Engineer: The binder covers an edge strand of its target and the helices and loop beside it. The target is a Bet v I/Major latex protein domain-containing protein from Genlisea aurea.

Target sequence: MGARGRLVVGHEFPSSKGDIFYQVLKNNPHRLSASSPQFVQGCKVEEGEFGKPGSVIVWTFTHEGKESVAKEVIERVDDENRVLSFRIVEGEVLDQYEEFLTTFRVEPSRDGKKDYVTWTFEYETRGGDVEPPFALEQTAFGVIVNFEKSLP

Starting 71-residue minibinder: MSDDDRMVVLLANSKNGSLAEDEMTKAQAKRAFRKRGIPFPKKIPKGEKIVLTKEQARKQYPGMRDLIEKI

Here is the predicted structure of the unmutated complex.
């Protein structure tokens, strides 16, 4: 019997840099390979368009030292609140997880001088011995930090 | 607290605003800590967070050096 879980990683960006990250992830996610080449090798549209709910995108990324592929459906695009959600529908990740939803969010800090960027993983494991996806969480954190550092 | 009860493992760096906030079952947390040699607290009130020390965080989150080590 599987278990549901929720992992969140977050990092603060200087003002407006979170917006840049949001636009890249929404419209040009392949560009993440420039800041995180060790984690992200590419992202392509398989059906529809980037930035459109219902579209299907395919990531090529490094997972636990090996190249992996994940197909995701774009489930939520909320430009007003700067939220993007993607549901994994194919790939090695689903060998261990029955459901897997990733959500990217950019929120202004209370004083408005920074952006707070989070990546949230919501999943259901396929079995009781399956660990939470700590490796994916750590990769996502690395991608966030590397992107922030890559901006002038 | 049963092994199906949910708990949160937290690692936060106030200097750079980074965090990891992980909600899982008690059973999952016990297995994760055992695998990595981290002592599991004997008593955790329902809904409480486990806040990792720096050394424990290095064992649990080796890929998050900027969260753990850097300002």
């Amino acid at each position: 019997m599987g278990a549901r879980g929720r992992l969140v990683v977050g990092h603060e960006f200087p003002s407006s840099k979170g917006d840049i990250f949001y636009q890249v992830l929404k419209n040009n996610p392949h560009r993440l390979s420039a800041s995180s080449p060790q984690f992200v090798q590419g992202c392509k549209v398989e059906e529809g368009e980037f930035g459109k709910p219902g579209s299907v995108i395919v990531w090529t990324f490094t997972h636990e030292g090996k190249e992996s592929v994940a197909k995701e459906v774009i489930e939520r695009v909320d430009d007003e609140n700067r939220v993007l959600s993607f549901r994994i529908v194919e790939g090695e990740v689903l060998d261990q997880y029955e459901e897997f939803l990733t959500t990217f969010r950019v929120e202004p800090s209370r004083d408005g001088k920074k952006d707070y960027v989070t990546w949230t993983f919501e999943y259901e494991t396929r079995g009781g011995d399956v660990e939470p996806p700590f490796a994916l969480e750590q990769t996502a954190f690395g991608v966030i930090v590397n992107f922030e550092k890559s901006l002038p | 607290m049963s092994d199906d009860d949910r708990m949160v493992v937290l690692l936060a760096n106030s200097k750079n605003g980074s965090l990891a906030e992980d909600e899982m079952t008690k059973a999952q947390a016990k297995r994760a800590f055992r695998k990595r040699g981290i002592p599991f607290p004997k008593k955790i009130p329902k809904g409480e967070k486990i806040v990792l020390t720096k050394e424990q965080a290095r064992k649990q989150y080796p890929g998050m050096r900027d969260l753990i080590e850097k300002i």

Analyst: All the structures and outcomes here are computed, not measured. In the starting model, the binder's second strand pairs with target Arg6, Val8 and Gly10, while its helices and loops cover target Glu131 through Lys149.

Engineer: The first step is Leu19Ile, Arg31Gln and Met64Asn. Leu19 pairs with target Gly10 and touches Tyr116, Arg31 hydrogen-bonds to target Gly128, and Met64 rests on target Glu137, Gln138 and Phe141. Would binding get stronger?

Analyst: No, it is predicted to weaken greatly. The binder sits differently, Ile19 loses the pairing, and Gln31 and Asn64 hold no steady contact. No single mutation can be blamed.

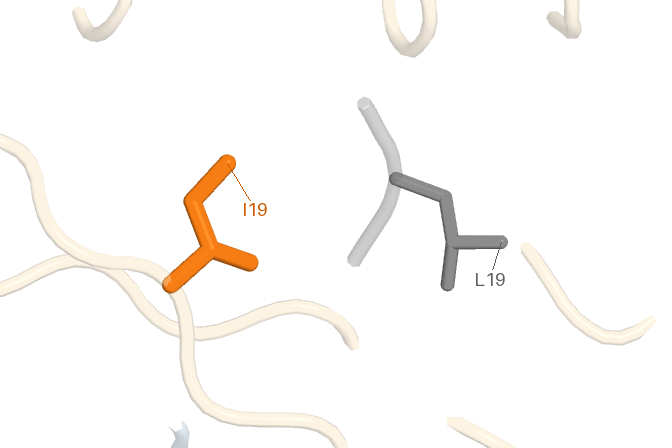
Leu19Ile, with no target residue near enough to draw; close-ups show old side chains gray, new ones orange and target residues blue. The close-ups each come from a single predicted structure, whose polar contacts are dashed; the text follows the consensus of the predictions, so the two can differ.

Engineer: Gln60 grazes target Phe134 and Gln138, and Leu67 lies against target Phe141. Is Gln60Met with Leu67Phe a gain or a loss?

Analyst: A predicted gain, making this the running best. Met60 settles onto target Phe134, and Phe67 reaches target His11, Phe141 and Val145. Both plausibly bury more nonpolar surface, though their shares are unknown.

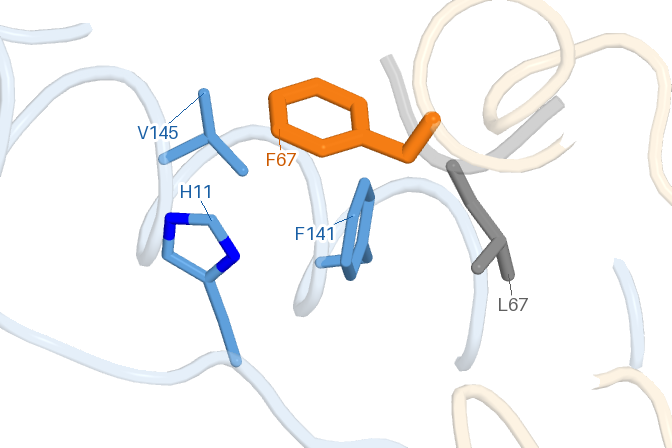
Leu67Phe with target His11, Phe141 and Val145.

Engineer: Gln28 touches target Pro132, Lys35 and Arg36 form salt bridges with target Glu131, and Arg36 also meets Phe134. Would Gln28Arg, Lys35Leu and Arg36Met bind better or worse than the running best?

Analyst: Far worse, by prediction. Arg28 only brushes the target, and Leu35 and Met36 lose steady contact. Uncharged side chains cannot balance target Glu131, which probably contributes.

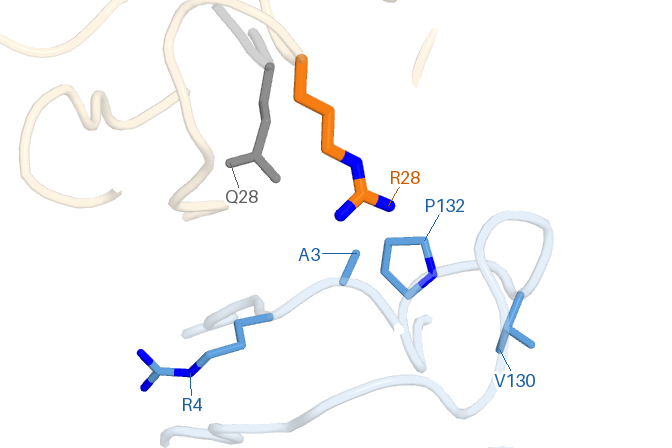
Gln28Arg with target Ala3, Arg4, Val130 and Pro132.

Engineer: In the running best, Leu19 pairs with target Gly10 and touches Phe141, while Thr53 has no steady contact. Do Leu19Ile and Thr53Ser make the binder less effective?

Analyst: No, about equally effective in the model, so neither is kept. Ile19 preserves both contacts, and Ser53 stays uninvolved. This suggests the first step's loss involved its other mutations.

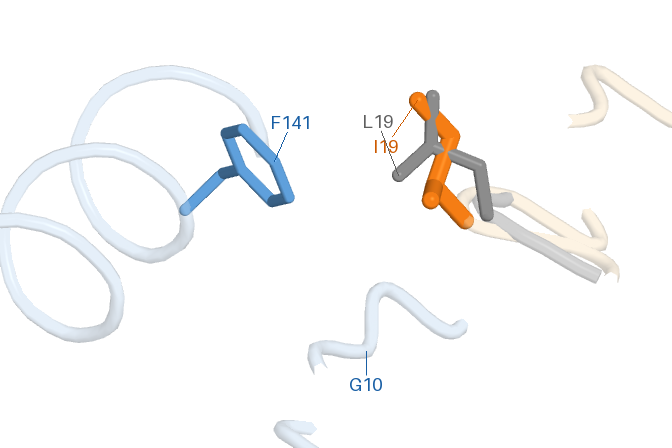
Leu19Ile with target Gly10 and Phe141.

Engineer: Glu21 pairs with target Val8, and Tyr61 lies on target Phe134 and Gln138. What is the impact of Glu21Asn with Tyr61Arg?

Analyst: Predicted binding strength decreases. Asn21 keeps the pairing. Arg61 forms a salt bridge with target Glu137 but leaves Phe134, so an exposed charge pair may be a poor trade for aromatic packing.

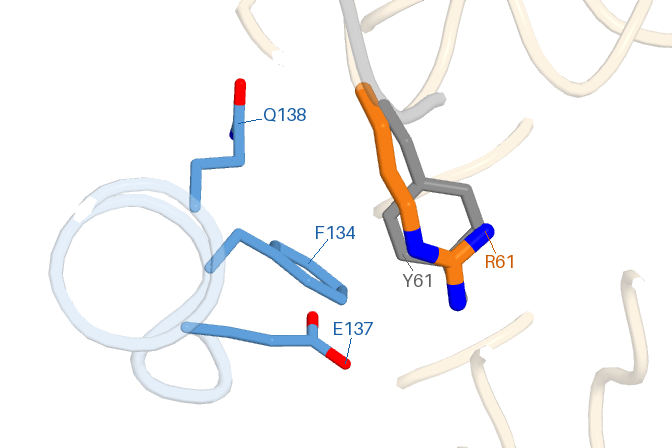
Tyr61Arg with target Phe134, Glu137 and Gln138.

Engineer: Take those same Leu19 and Tyr61 contacts. Is Leu19Val with Tyr61Ser a gain, a loss or neutral?

Analyst: A large predicted loss, with a shifted pose. Val19 still pairs with target Gly10 but misses Phe141, and Ser61 keeps target Gln138 but misses Phe134. The smaller side chains probably leave those rings poorly covered.

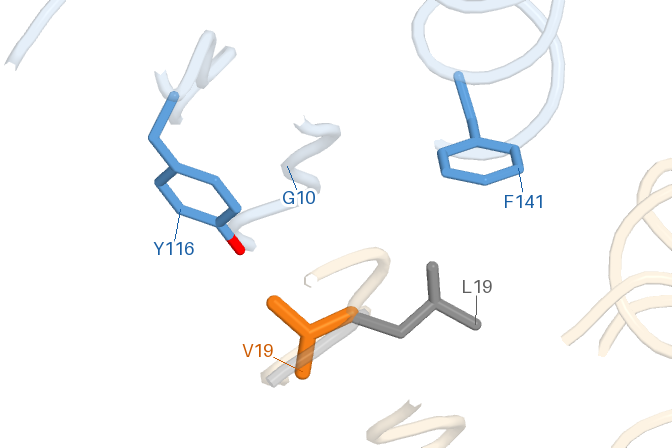
Leu19Val with target Gly10, Tyr116 and Phe141.

Engineer: Leu19 and Glu23 pair with target Gly10 and Arg6, and Gln28 meets target Pro132. With Leu19Asp, Glu23Leu and Gln28Arg, would binding strengthen?

Analyst: No, it is expected to weaken sharply, and the model finds no reliable placement. Aspartate is a poor strand former and would put charge near target Phe141, but without contacts to inspect that remains a guess.

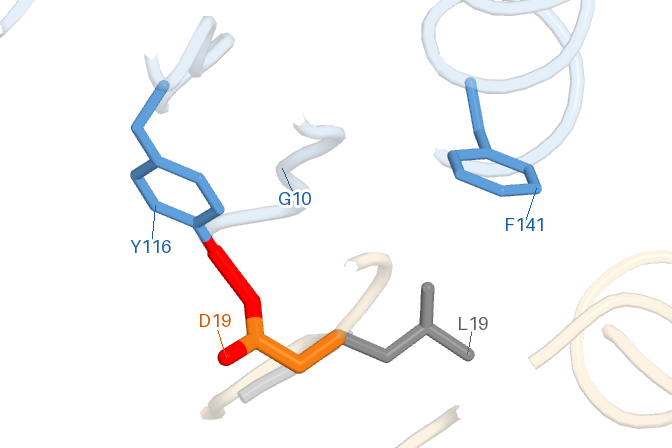
Leu19Asp with target Gly10, Tyr116 and Phe141.

Engineer: Asp22 touches target Leu7 and bonds to Val8, close to the like-charged Glu137. Met64 covers target Val9, Gln138 and Phe141, and Phe67 covers target His11, Phe141 and Val145. How do you judge Asp22Asn, Met64Tyr and Phe67Leu?

Analyst: Seemingly a large loss in the prediction. Asn22 now hydrogen-bonds to target Glu137, but Tyr64 misses target Val9 and Leu67 retains only target Phe141. Poorer packing may outweigh the relief of charge repulsion.

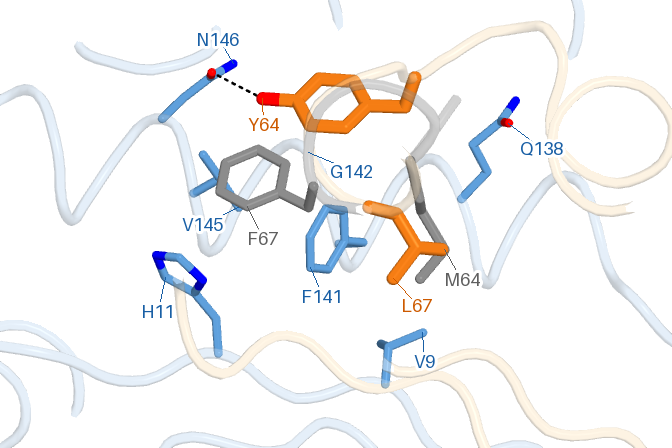
Met64Tyr and Phe67Leu with target residues including Val9, His11, Gln138, Phe141 and Val145.

Engineer: Met24 sits against target Pro132 and Phe134, and Gly63's backbone bonds to target Gln138. Do Met24Ile and Gly63Asn bind better or worse?

Analyst: Neither; they are predicted to be about the same and are dropped. Ile24 and binder Arg36 lose target Phe134, while Asn63 keeps the backbone bond and adds packing against target Gln138. The changes may offset each other.

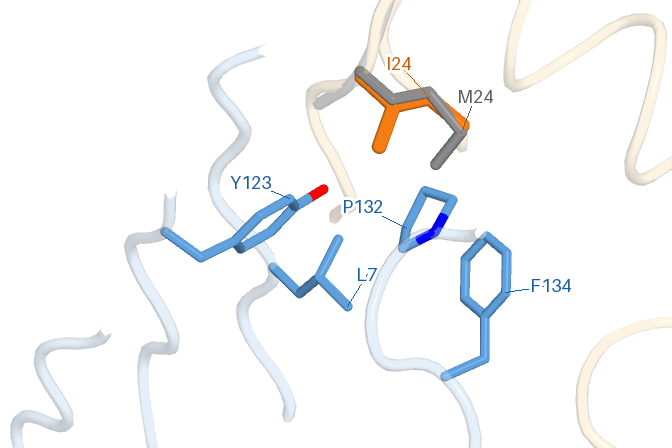
Met24Ile with target Leu7, Tyr123, Pro132 and Phe134.

Engineer: Asp22 holds target Leu7 and Val8, and Lys42 has no steady contact. Do Asp22Gln and Lys42Ser reduce effectiveness?

Analyst: Yes, the model makes it far less effective. The pose changes, with Gln22 bonding to target Tyr123 and Val130 instead, and Ser42 uninvolved. The longer side chain may not suit the original site.

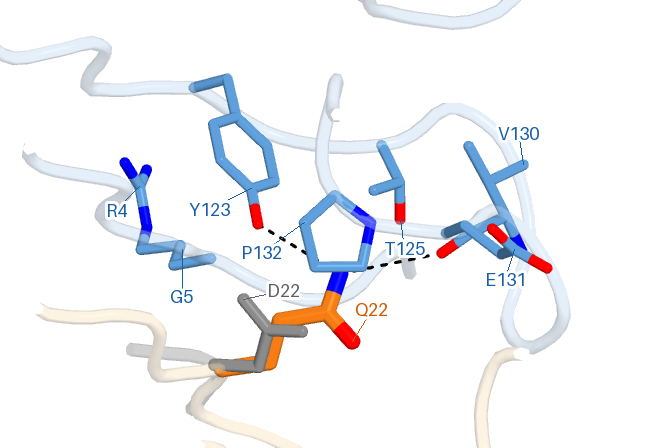
Asp22Gln with target residues including Gly5, Tyr123, Val130 and Pro132.

Engineer: Asn13, Gln56 and Lys70 have no steady target contact. What do Asn13Ile, Gln56Glu and Lys70Asn do to binding?

Analyst: Predicted binding strength increases, and this becomes the running best. The new residues make no steady contact either, but binder Gly17 gains backbone pairing with target Glu12, while Met64 leaves target Val9. Any benefit looks indirect, and the contacts don't reveal which mutation supplies it.

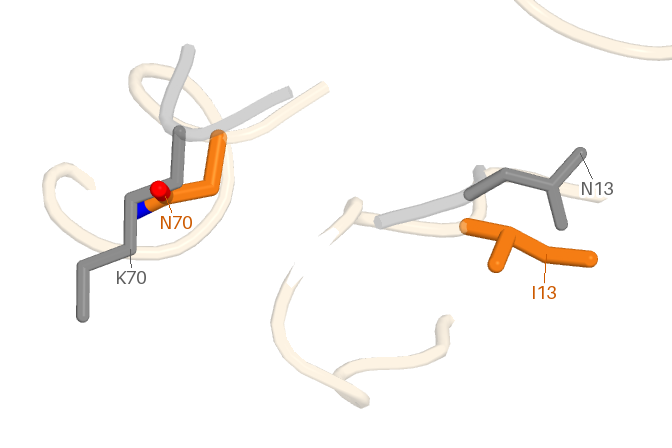
Asn13Ile and Lys70Asn, with no target residue near enough to draw.

Engineer: Gly17 now pairs with target Glu12, and Thr25 skims target Ala3. How would you label Gly17Leu with Thr25Val?

Analyst: A large predicted loss, with no dependable pose. Glycine may allow a backbone shape or close approach that leucine cannot, although Val25 could also be responsible.

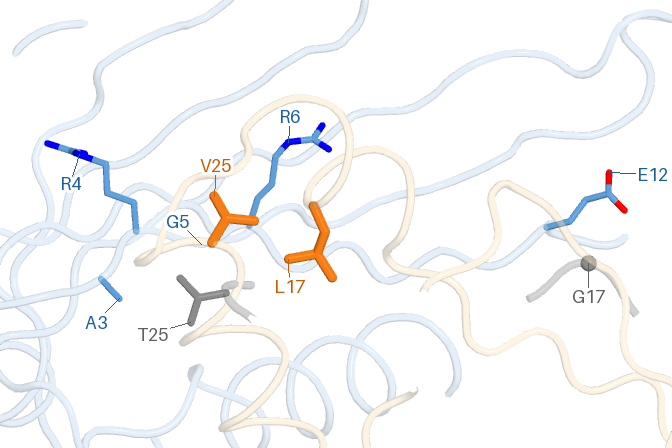
Gly17Leu and Thr25Val with target Ala3, Arg4, Gly5, Arg6 and Glu12.

Engineer: Asp22 meets target Leu7 and Val8, Gln28 bonds to target Val130 and touches Pro132, and Gly63 bonds to target Gln138. Would Asp22Tyr, Gln28Phe and Gly63Tyr strengthen binding?

Analyst: No, a steep weakening is predicted. The rings touch more target surface, with Tyr22 reaching Phe134, Phe28 spreading toward Thr125 and Tyr63 leaning on Gln138. However, the hydrogen bonds to target Val8 and Val130 disappear, and bulk may not replace them.

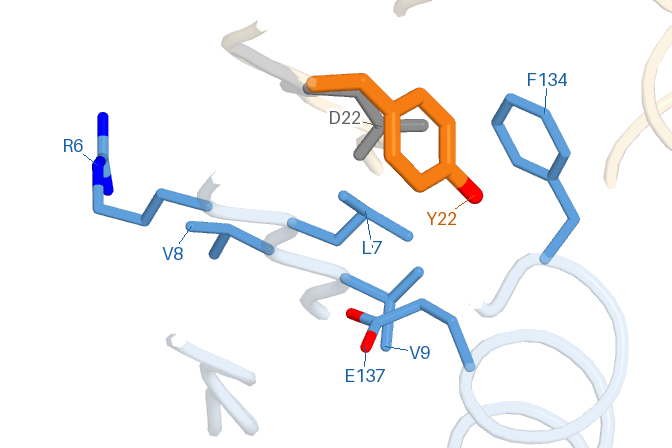
Asp22Tyr with target residues including Leu7, Val8, Phe134 and Glu137.

Engineer: Leu19 and Glu21 pair with target Gly10 and Val8, and Tyr61 touches target Gln138. Are Leu19Pro, Glu21Gln and Tyr61Phe a gain or a loss?

Analyst: Seemingly a loss in the model. Both pairings persist and Phe61 reaches target Phe134, but binder Gly17 loses target Glu12, and Ser18 loses target His11 and Phe141. Proline, lacking a backbone NH, may distort that end of the strand.

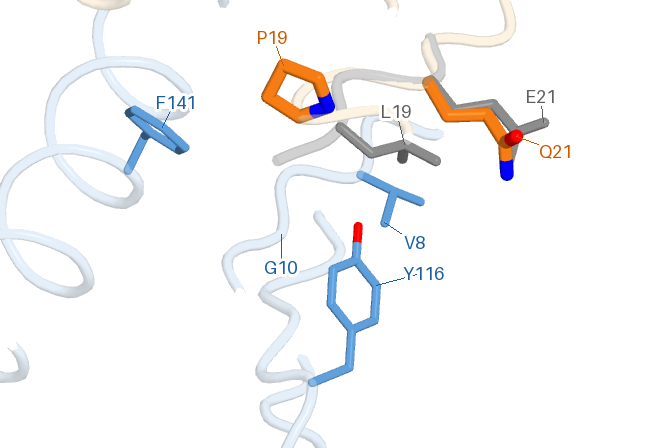
Leu19Pro and Glu21Gln with target Val8, Gly10, Tyr116 and Phe141.

Engineer: Met60 rests on target Phe134, and Phe67 on target Phe141. Would Met60Asn with Phe67Leu fare better or worse than the running best?

Analyst: About the same, as predicted, so the running best stays. Asn60 hardly reaches the target and Lys35 loses its salt bridge, but Leu67 keeps target Phe141 and Met64 regains target Val9. Met60 and Phe67 therefore seem dispensable in this background, despite their earlier gain.

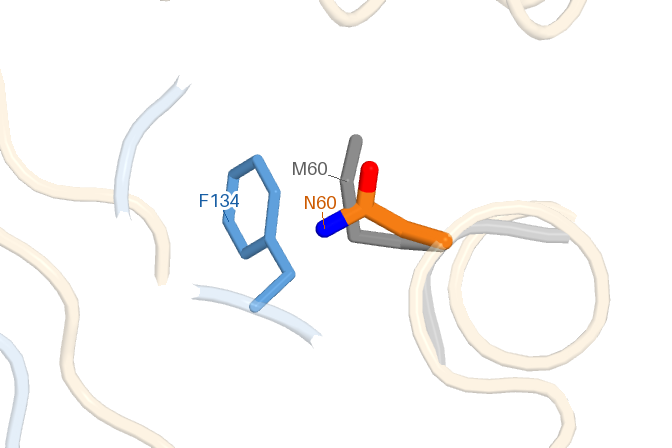
Met60Asn with target Phe134.

Engineer: Asp22 still contacts target Leu7 and Val8, and Pro62 grazes target Gln138. Do Asp22Gln and Pro62Ser make it less effective?

Analyst: Yes, less effective by prediction. The binder moves, with Gln22 again bonding to target Tyr123 and Val130, and Ser62 to target Glu131. A similar relocation with different partner mutations points to Gln22 as the likely cause.

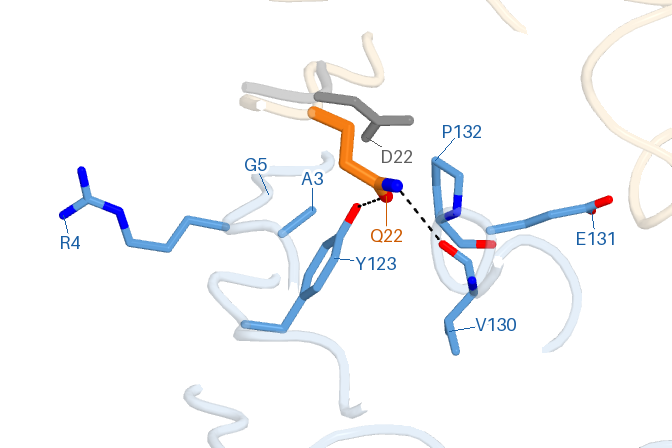
Asp22Gln with target residues including Ala3, Tyr123, Val130 and Pro132.

Engineer: Which design is best overall?

Analyst: The one carrying Gln60Met and Leu67Phe together with Asn13Ile, Gln56Glu and Lys70Asn. It is predicted to bind far better than the start, with a confidently modelled interface.

Final sequence: MSDDDRMVVLLAISKNGSLAEDEMTKAQAKRAFRKRGIPFPKKIPKGEKIVLTKEEARKMYPGMRDFIENI

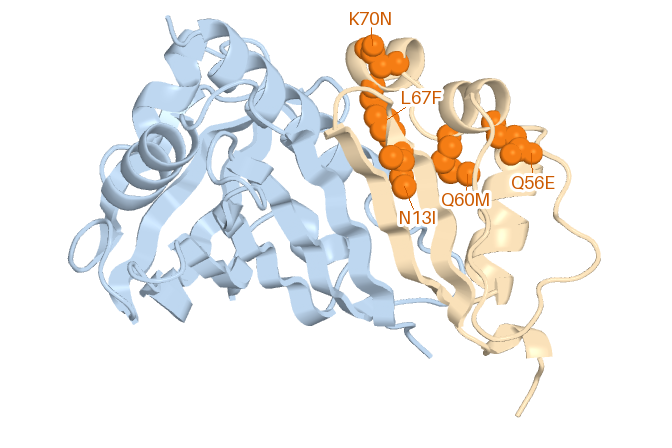
The final complex, with the target pale blue, the binder pale orange and side chains that differ from the start as orange spheres.

Engineer: What does this target want from a binder?

Analyst: The predictions favor a strand that pairs through binder positions 17, 19, 21 and 23 with target Glu12, Gly10, Val8 and Arg6. They favor glycine at 17, leucine or isoleucine at 19, and aspartate at 22 despite nearby target Glu137. Binder Gln28 and Arg31 supply hydrogen bonds to the target loop's backbone, and positive side chains at 35 and 36 suit target Glu131.

Target Phe134 and Phe141 appear to want nonpolar cover, supplied by binder Met24, Met60, Met64 and Phe67, with some freedom at 24, 60 and 67. An aromatic ring at binder 61 and methionine at 64 suit the surface around target Gln138.

The predictions argue against glutamine at binder 22, proline or charge at 19, removing the positive pair, and trading hydrogen bonds for bulky rings. Since the mutations came in groups, each single-position preference remains an inference.